Student: The target is a DUF7344 domain-containing protein from Halorussus: MADHSTEPPTDDSARVDAVFGAVSNPRRRYALYYLSDRGATDVETLSTVVAGWARTRADPSAVVTPEDREDVRVSLHHTHLPRLEREGFVRYDRETGEVELAEMPDLLETVLTRSLDQRRRETGPGSRRSSDWHDSKTDDAP

The starting minibinder is: PPLRAPALRRLRSIKPDFGRDNAEDFVDFFLDELEEVLEEAEEEEDEEEREEIIDEFFEFFLDLAEEFFGLNDEQADEFGEFQGEVYRELRRRQ

Here is the predicted structure of the unmutated complex.
Amino acid sequence: MADHSTEPPTDDSARVDAVFGAVSNPRRRYALYYLSDRGATDVETLSTVVAGWARTRADPSAVVTPEDREDVRVSLHHTHLPRLEREGFVRYDRETGEVELAEMPDLLETVLTRSLDQRRRETGPGSRRSSDWHDSKTDDAP
Amino acid sequence: PPLRAPALRRLRSIKPDFGRDNAEDFVDFFLDELEEVLEEAEEEEDEEEREEIIDEFFEFFLDLAEEFFGLNDEQADEFGEFQGEVYRELRRRQ
Repeated sequence: MADHSTEPPTDDSARVDAVFGAVSNPRRRYALYYLSDRGATDVETLSTVVAGWARTRADPSAVVTPEDREDVRVSLHHTHLPRLEREGFVRYDRETGEVELAEMPDLLETVLTRSLDQRRRETGPGSRRSSDWHDSKTDDAP
Repeated sequence: PPLRAPALRRLRSIKPDFGRDNAEDFVDFFLDELEEVLEEAEEEEDEEEREEIIDEFFEFFLDLAEEFFGLNDEQADEFGEFQGEVYRELRRRQ
């Protein structure tokens, strides 16, 4: 990596630990995906989005229930958003429910971008019309 | 997932100074993403495209592991074997 002779990986260990810890949990990772795209949201919207992605992964035909959303909201509120805020990646206003992306270190952006690009490219590069495989998509929307 | 403990042990064997929390976080992320990639690959009927999907996944995670933990050449080779082992076992169980 840093074979530039003089570039030490000085802050990389601590920042790598924080970044990887942030993306290692699916609810935190999905929250960060959404925030990296939107910049800001509220915890209710975020809970719905994260529950939807988690549910679709587990069972593509499942529908998200209000109980699913509440389970996610509780974990975001008590565990995940405070952890992300402690690391400086988000700001979470517990009174208003507002959630903003705070700092996006280059490492975090790189990890999130590569993960998103990996998932998008694997299913449909969009160039190969190898028939009607346009993922816009004949299947149902979730 | 049933593979978590074996995968964690294998990863720690490859790089013993993998911090405990970092290794757990990495394995959780890796297994999560691998399950998604397997589902996407199973939908692809063209075997060459299926292989490309899996190869891109392996390259992606090898890059992350090198960036996160500074693998030397031997550790990178063992990480590639680790990825293959987990992939084959997860695929066998599906």

Tutor: Every structure and binding effect here is a computed prediction, not a measurement.

Student: What does P1Q do to the binder?

Tutor: It leaves predicted binding about the same. Neither residue at this loop position holds a contact with the target, although the pose shifts. P1 stays.

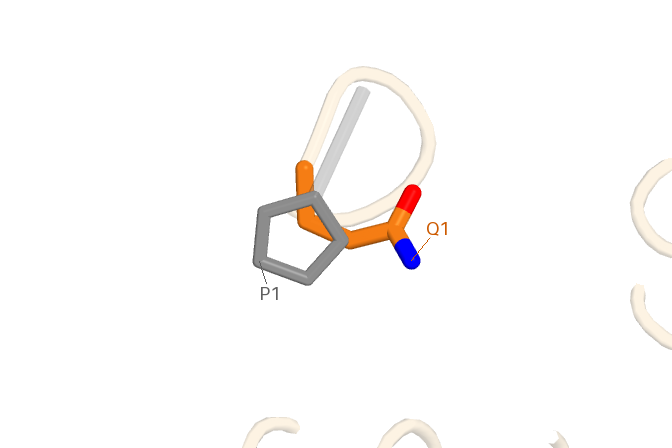
P1Q, with the old binder overlaid on the new pose and no target residue nearby; close-ups show old side chains gray, new ones orange and target residues blue. Here and below, any dashes link polar atoms that lie close in one sampled model; some don't hold up in repeat predictions, and the text doesn't count them.

Student: What about E56R, in helix 3?

Tutor: It is predicted to stabilize the complex. The glutamate only grazes target Q118 and E122, and the arginine sits near the like charge of target R121, which hardly explains a gain. The pose shifts, however, and binder L64 now packs against target F20, which may contribute. This variant becomes the parent sequence.

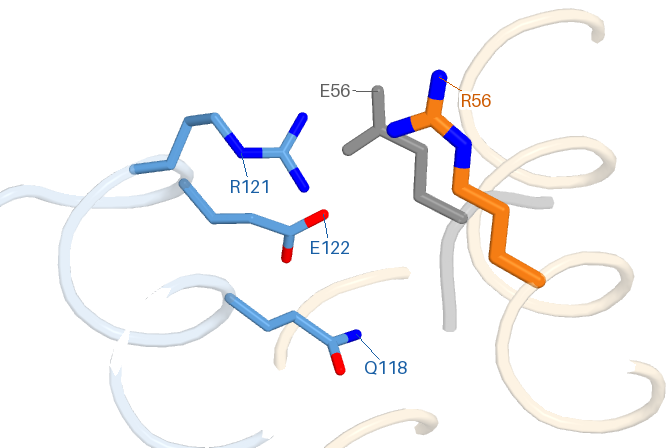
E56R with target Q118, R121 and E122.

Student: And N22L, in helix 2?

Tutor: The modelled interaction gets stronger. Asparagine hydrogen-bonds to target D17, whereas leucine rests against target V16 and F20. Covering those nonpolar side chains is probably worth more than an exposed hydrogen bond. L22 is carried forward.

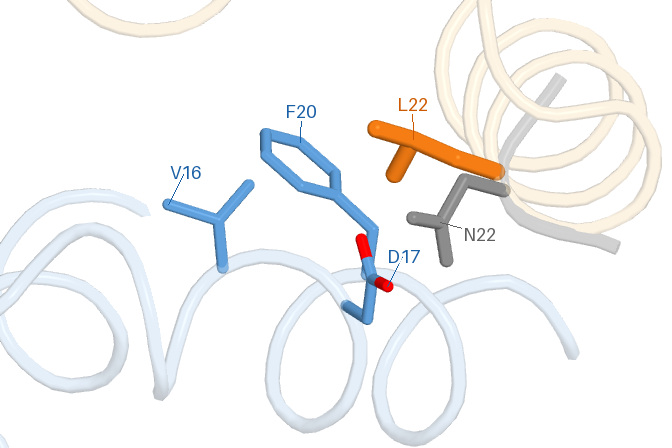
N22L with target V16, D17 and F20.

Student: How does D25H fare, one turn along?

Tutor: Predicted binding hardly changes. Histidine keeps the packing against target F20, G21 and S24 but loses the hydrogen bond to S24. New contacts from binder E33 to target R29 and Q118 may compensate. D25 stays.

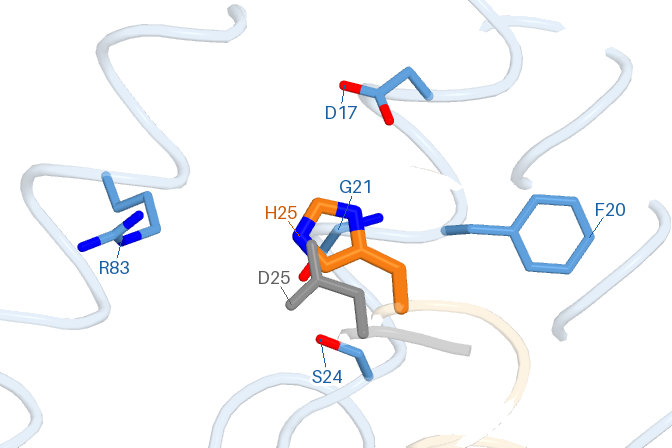
D25H with target D17, F20, G21, S24 and R83.

Student: What happens with D21S?

Tutor: It is expected neither to help nor to hurt. This helix 2 position has no lasting target contact with either side chain, and the substitution is not kept.

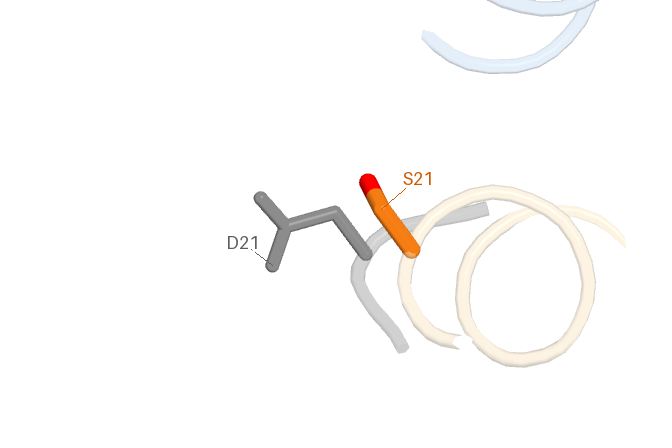
D21S, with no target residue close enough to draw.

Student: Suppose E36M and E40R are made together in helix 2?

Tutor: The modelled interaction is about as strong as before. Methionine gives up salt bridges to target R57 and R119 and a hydrogen bond to Y30, packing against Q118 and R119 instead. Arginine trades a salt bridge with target R121 for hydrogen bonds to the backbone of D117 and Q118. Losses and gains may cancel, and neither is adopted.

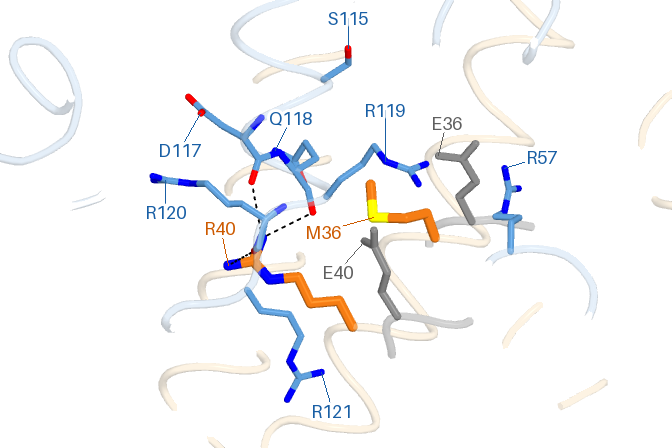
E36M and E40R with target R57 and D117 through R121.

Student: And E36H with I53E?

Tutor: That pair is predicted to bind worse and is dropped. Histidine still touches target R57 but loses both salt bridges and the hydrogen bond. Position 53, in helix 3, has no stable contact either way. The lost charge pairing is a plausible cause, though I53E could matter too.

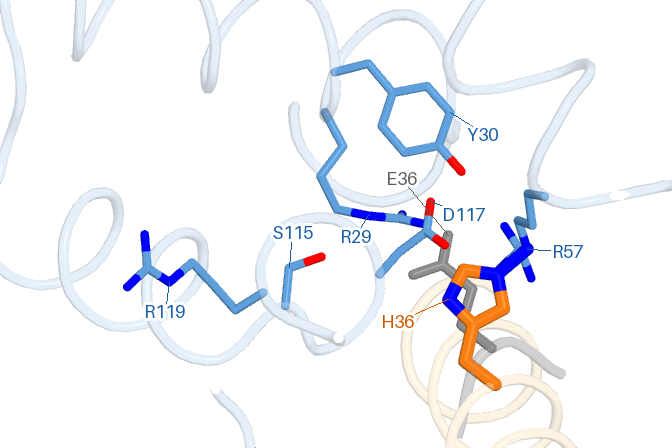
E36H with target R29, Y30, R57 and R119.

Student: What does E40R do alone?

Tutor: It makes little predicted difference. The salt bridge to target R121 gives way to hydrogen bonds with the backbone of Q118 and R119. Elsewhere, contacts are exchanged: binder D63 gains a salt bridge to target R114, for example, while binder E36 loses one to target R57. The parent sequence stands.

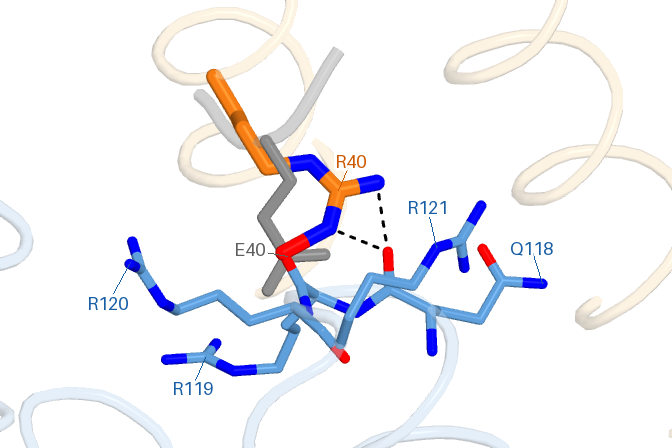
E40R with target Q118 through R121.

Student: How about D32H with E33L, in helix 2?

Tutor: This variant is predicted to destabilize the complex severely and is discarded. In the parent sequence, D32 forms salt bridges with target R29 and R57, while E33 pairs with target R29 and R114 and hydrogen-bonds to S115. The variant has no reliable pose, so its contacts are unknown. Removing two acids facing these arginines is the likely problem, but their shares cannot be separated.

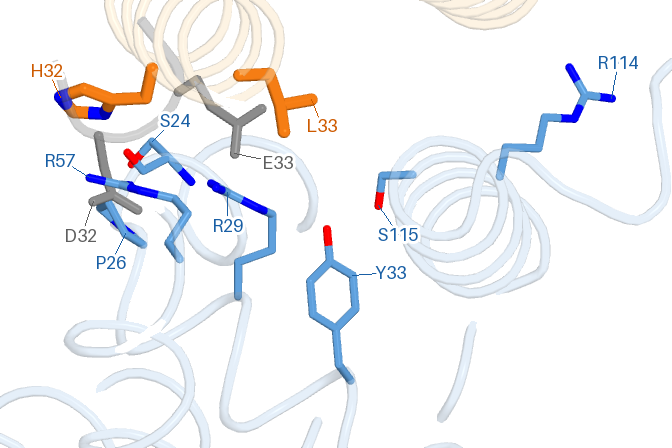
D32H and E33L with target R29, R57, R114 and S115.

Student: And D28E with D32N?

Tutor: Predicted binding stays roughly level. Asparagine loses the salt bridges at position 32 but hydrogen-bonds to the backbone of target S24 and packs against P26. The longer E28, also in helix 2, makes fuller contact with target S24. The charge at 32 thus seems dispensable when other contacts replace it. Neither substitution is kept.

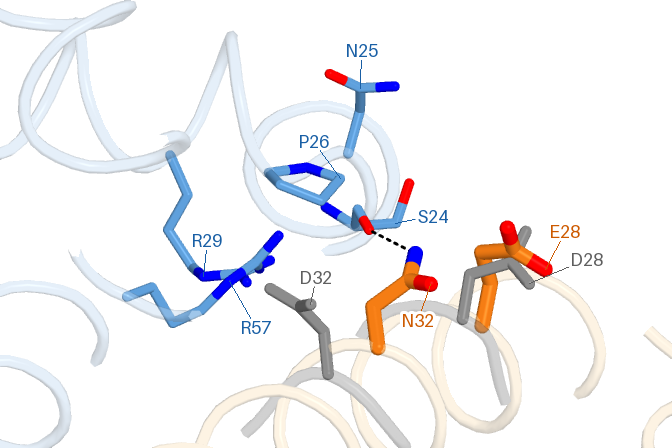
D28E and D32N with target S24, P26, R29 and R57.

Student: What comes of E40D with F69Y?

Tutor: The modelled interaction gets weaker, so both are set aside. The shorter aspartate loses the salt bridge to target R121 and only brushes R119. Tyrosine, in helix 3, still packs against target F20, but brings a hydroxyl to a nonpolar contact. Either could be responsible, and the pose also shifts.

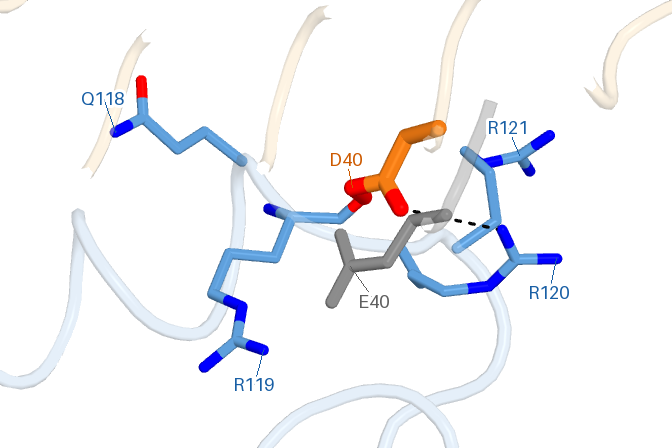
E40D with target Q118 through R121.

Student: What about L71F with E85D?

Tutor: Together they are predicted to bind better, and both enter the parent sequence. Neither loop position 71 nor position 85 in helix 4 holds a target contact, before or after. The pose shifts and binder E33 gains a hydrogen bond to target Q118, but that bond also appears in variants that do not improve, so the cause is unclear.

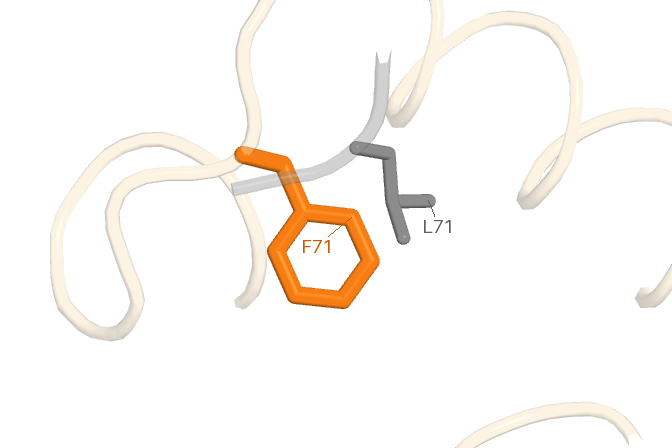
L71F, with no target residue close enough to draw.

Student: How does E36M do on its own?

Tutor: It is expected to hurt. Methionine lies against target R57 and R119 but cannot form their salt bridges or the hydrogen bond to Y30. This suggests that charge matters here, and that E40R may have offset its loss in the earlier pair. E36 stays.

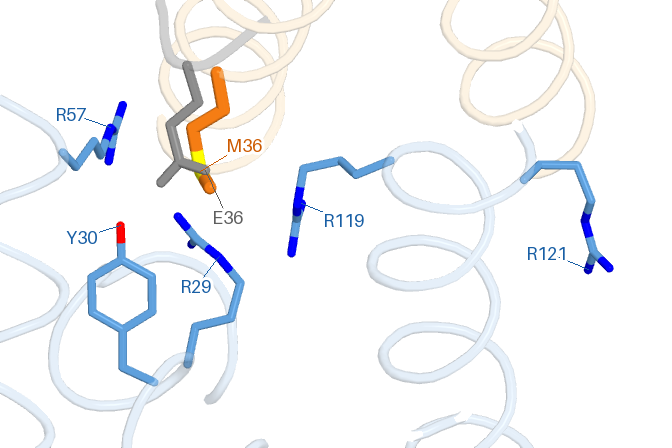
E36M with target Y30, R57 and R119.

Student: And D25N?

Tutor: The modelled interaction is essentially unchanged. Asparagine is similar in shape to aspartate and packs against the same target F20, G21 and S24. As with histidine, that packing seems sufficient in this setting. D25 remains.

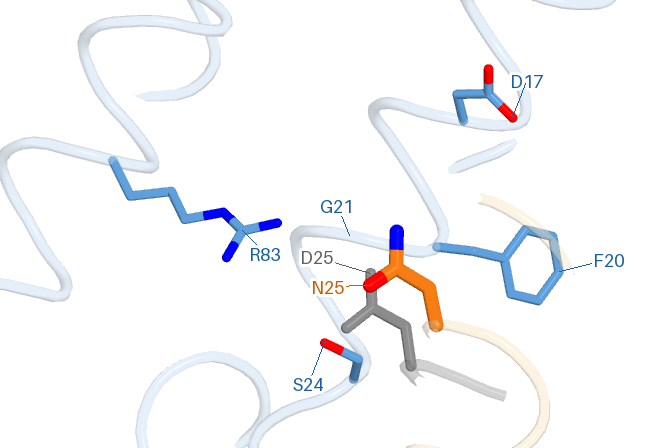
D25N with target F20, G21, S24 and R83.

Student: What does F60L do in helix 3?

Tutor: It is predicted to destabilize the complex. Phenylalanine spans target R114, S115 and Q118, while the smaller leucine reaches only R114. Binder E33 also loses its hydrogen bond to target Q118. A broad ring apparently covers this stretch of helix better, so F60 stays.

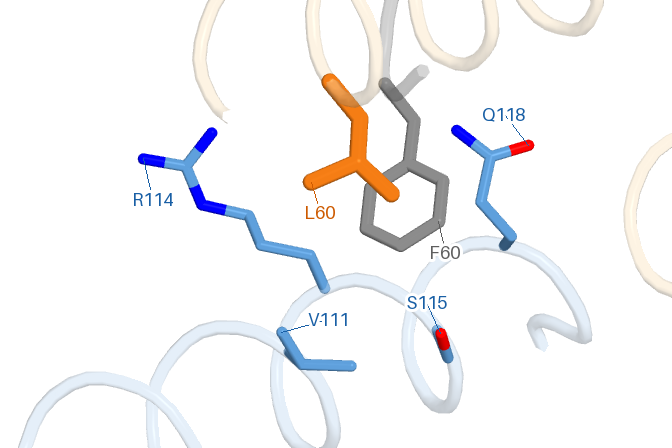
F60L with target V111, R114, S115 and Q118.

Student: And F57Y, in the same helix?

Tutor: This variant is predicted to bind worse and is not kept. Phenylalanine scarcely reaches target Q118 and tyrosine has no consistent contact, so the interface offers little explanation. The hydroxyl might disturb the binder's own packing.

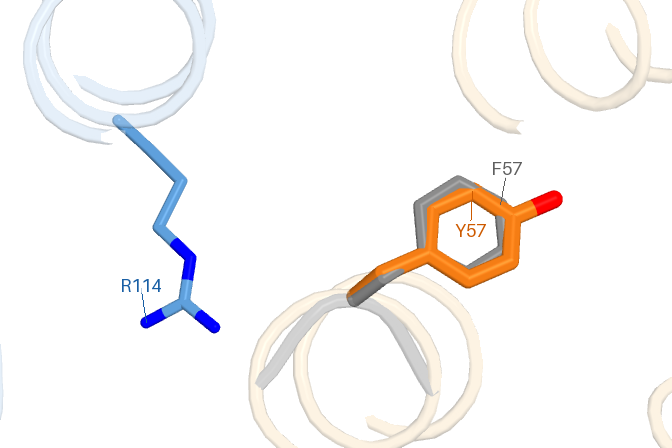
F57Y with target R114, the old binder overlaid on the new pose.

Student: What about E43Y, in helix 2?

Tutor: Its predicted effect is neutral. Tyrosine turns a glancing contact with P60, in a target loop, into real packing, but this peripheral contact seems to add little. The parent sequence keeps E43.

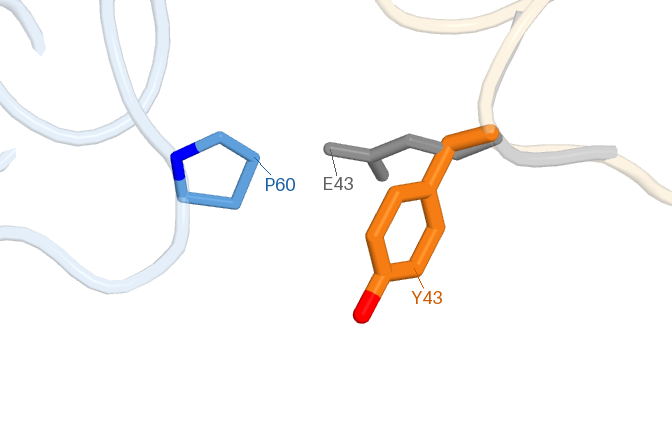
E43Y with target P60, the old binder overlaid on the new pose.

Student: How does E40R fare with F69I?

Tutor: The pair is predicted to stabilize the complex, and both are carried forward. E40 by now only skims target R119 and R120, whereas arginine hydrogen-bonds to the backbone of Q118 and R119 and packs against R119 and R121. Isoleucine loses contact with target V16 but keeps F20, which binder F68 now reaches too. E40R alone was neutral in an earlier parent sequence and F69I has no separate test, so neither can take sole credit.

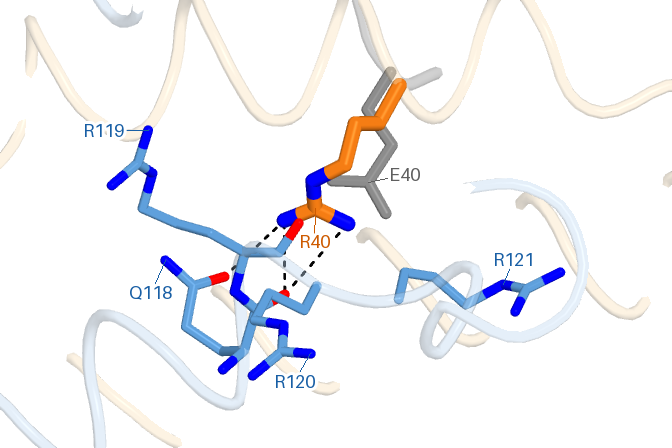
E40R with target Q118 through R121.

Student: And D25H with E36M?

Tutor: That combination is expected to hurt and is dropped. Histidine keeps the packing but loses the hydrogen bond to target S24 and a salt bridge that D25 now makes with target R83. Methionine loses the salt bridges to target R57 and R119 and makes only marginal contact. The pose shifts, and binder E33 and R40 lose hydrogen bonds. The earlier single substitutions point toward E36M, though D25 now has more to lose.

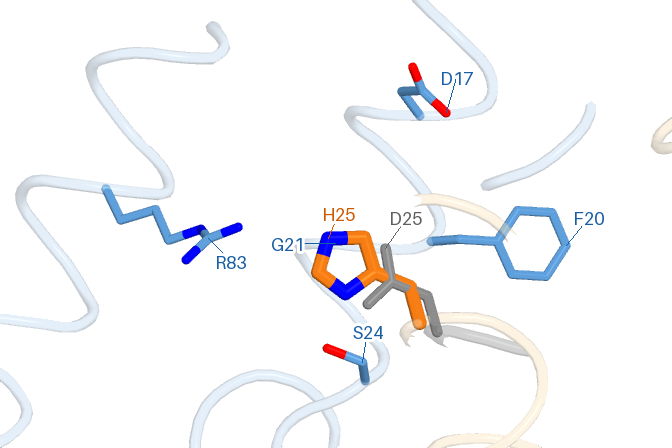
D25H with target D17, F20, G21, S24 and R83.

Student: Which design is best overall?

Tutor: The one carrying N22L, E40R, E56R, F69I, L71F and E85D. It is predicted to bind far better than the start, with a confidently modelled interface.

Its sequence is: PPLRAPALRRLRSIKPDFGRDLAEDFVDFFLDELEEVLERAEEEEDEEEREEIIDRFFEFFLDLAEEFIGFNDEQADEFGEFQGDVYRELRRRQ

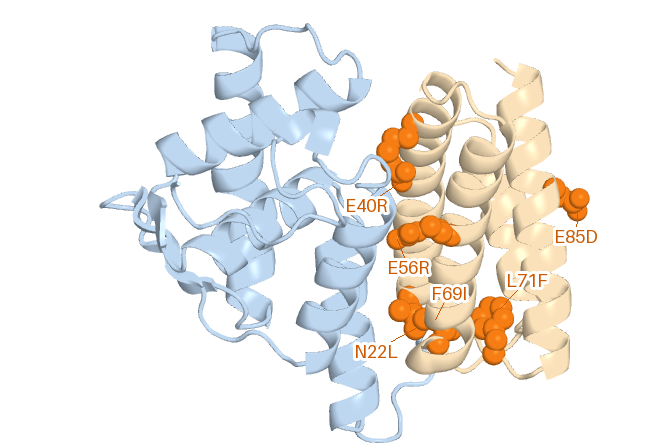
The final complex, with the target pale blue, the binder pale orange and side chains that differ from the start as orange spheres.

Student: So what does this target want from a binder?

Tutor: The predictions favor nonpolar side chains around target F20, supplied by binder L22, F26, F29, L64, F68 and I69. They also favor acids facing the target's arginines: binder D32, E33 and E36 pair with target R29, R57 and R119, and binder D25, E44 and E67 reach target R83, R121 and R114. Binder position 60 prefers a broad aromatic ring against target R114, S115 and Q118. At binder position 40, arginine can reach the target backbone at Q118 and R119, though its predicted benefit appears only alongside F69I.

In the binder, the predictions argue against replacing the acids at 32 and 33 together, removing the charge at 36 without compensation, shrinking F60, or putting tyrosine at 57. Positions 1, 21, 25 and 43 tolerate the single substitutions tried, with no predicted gain.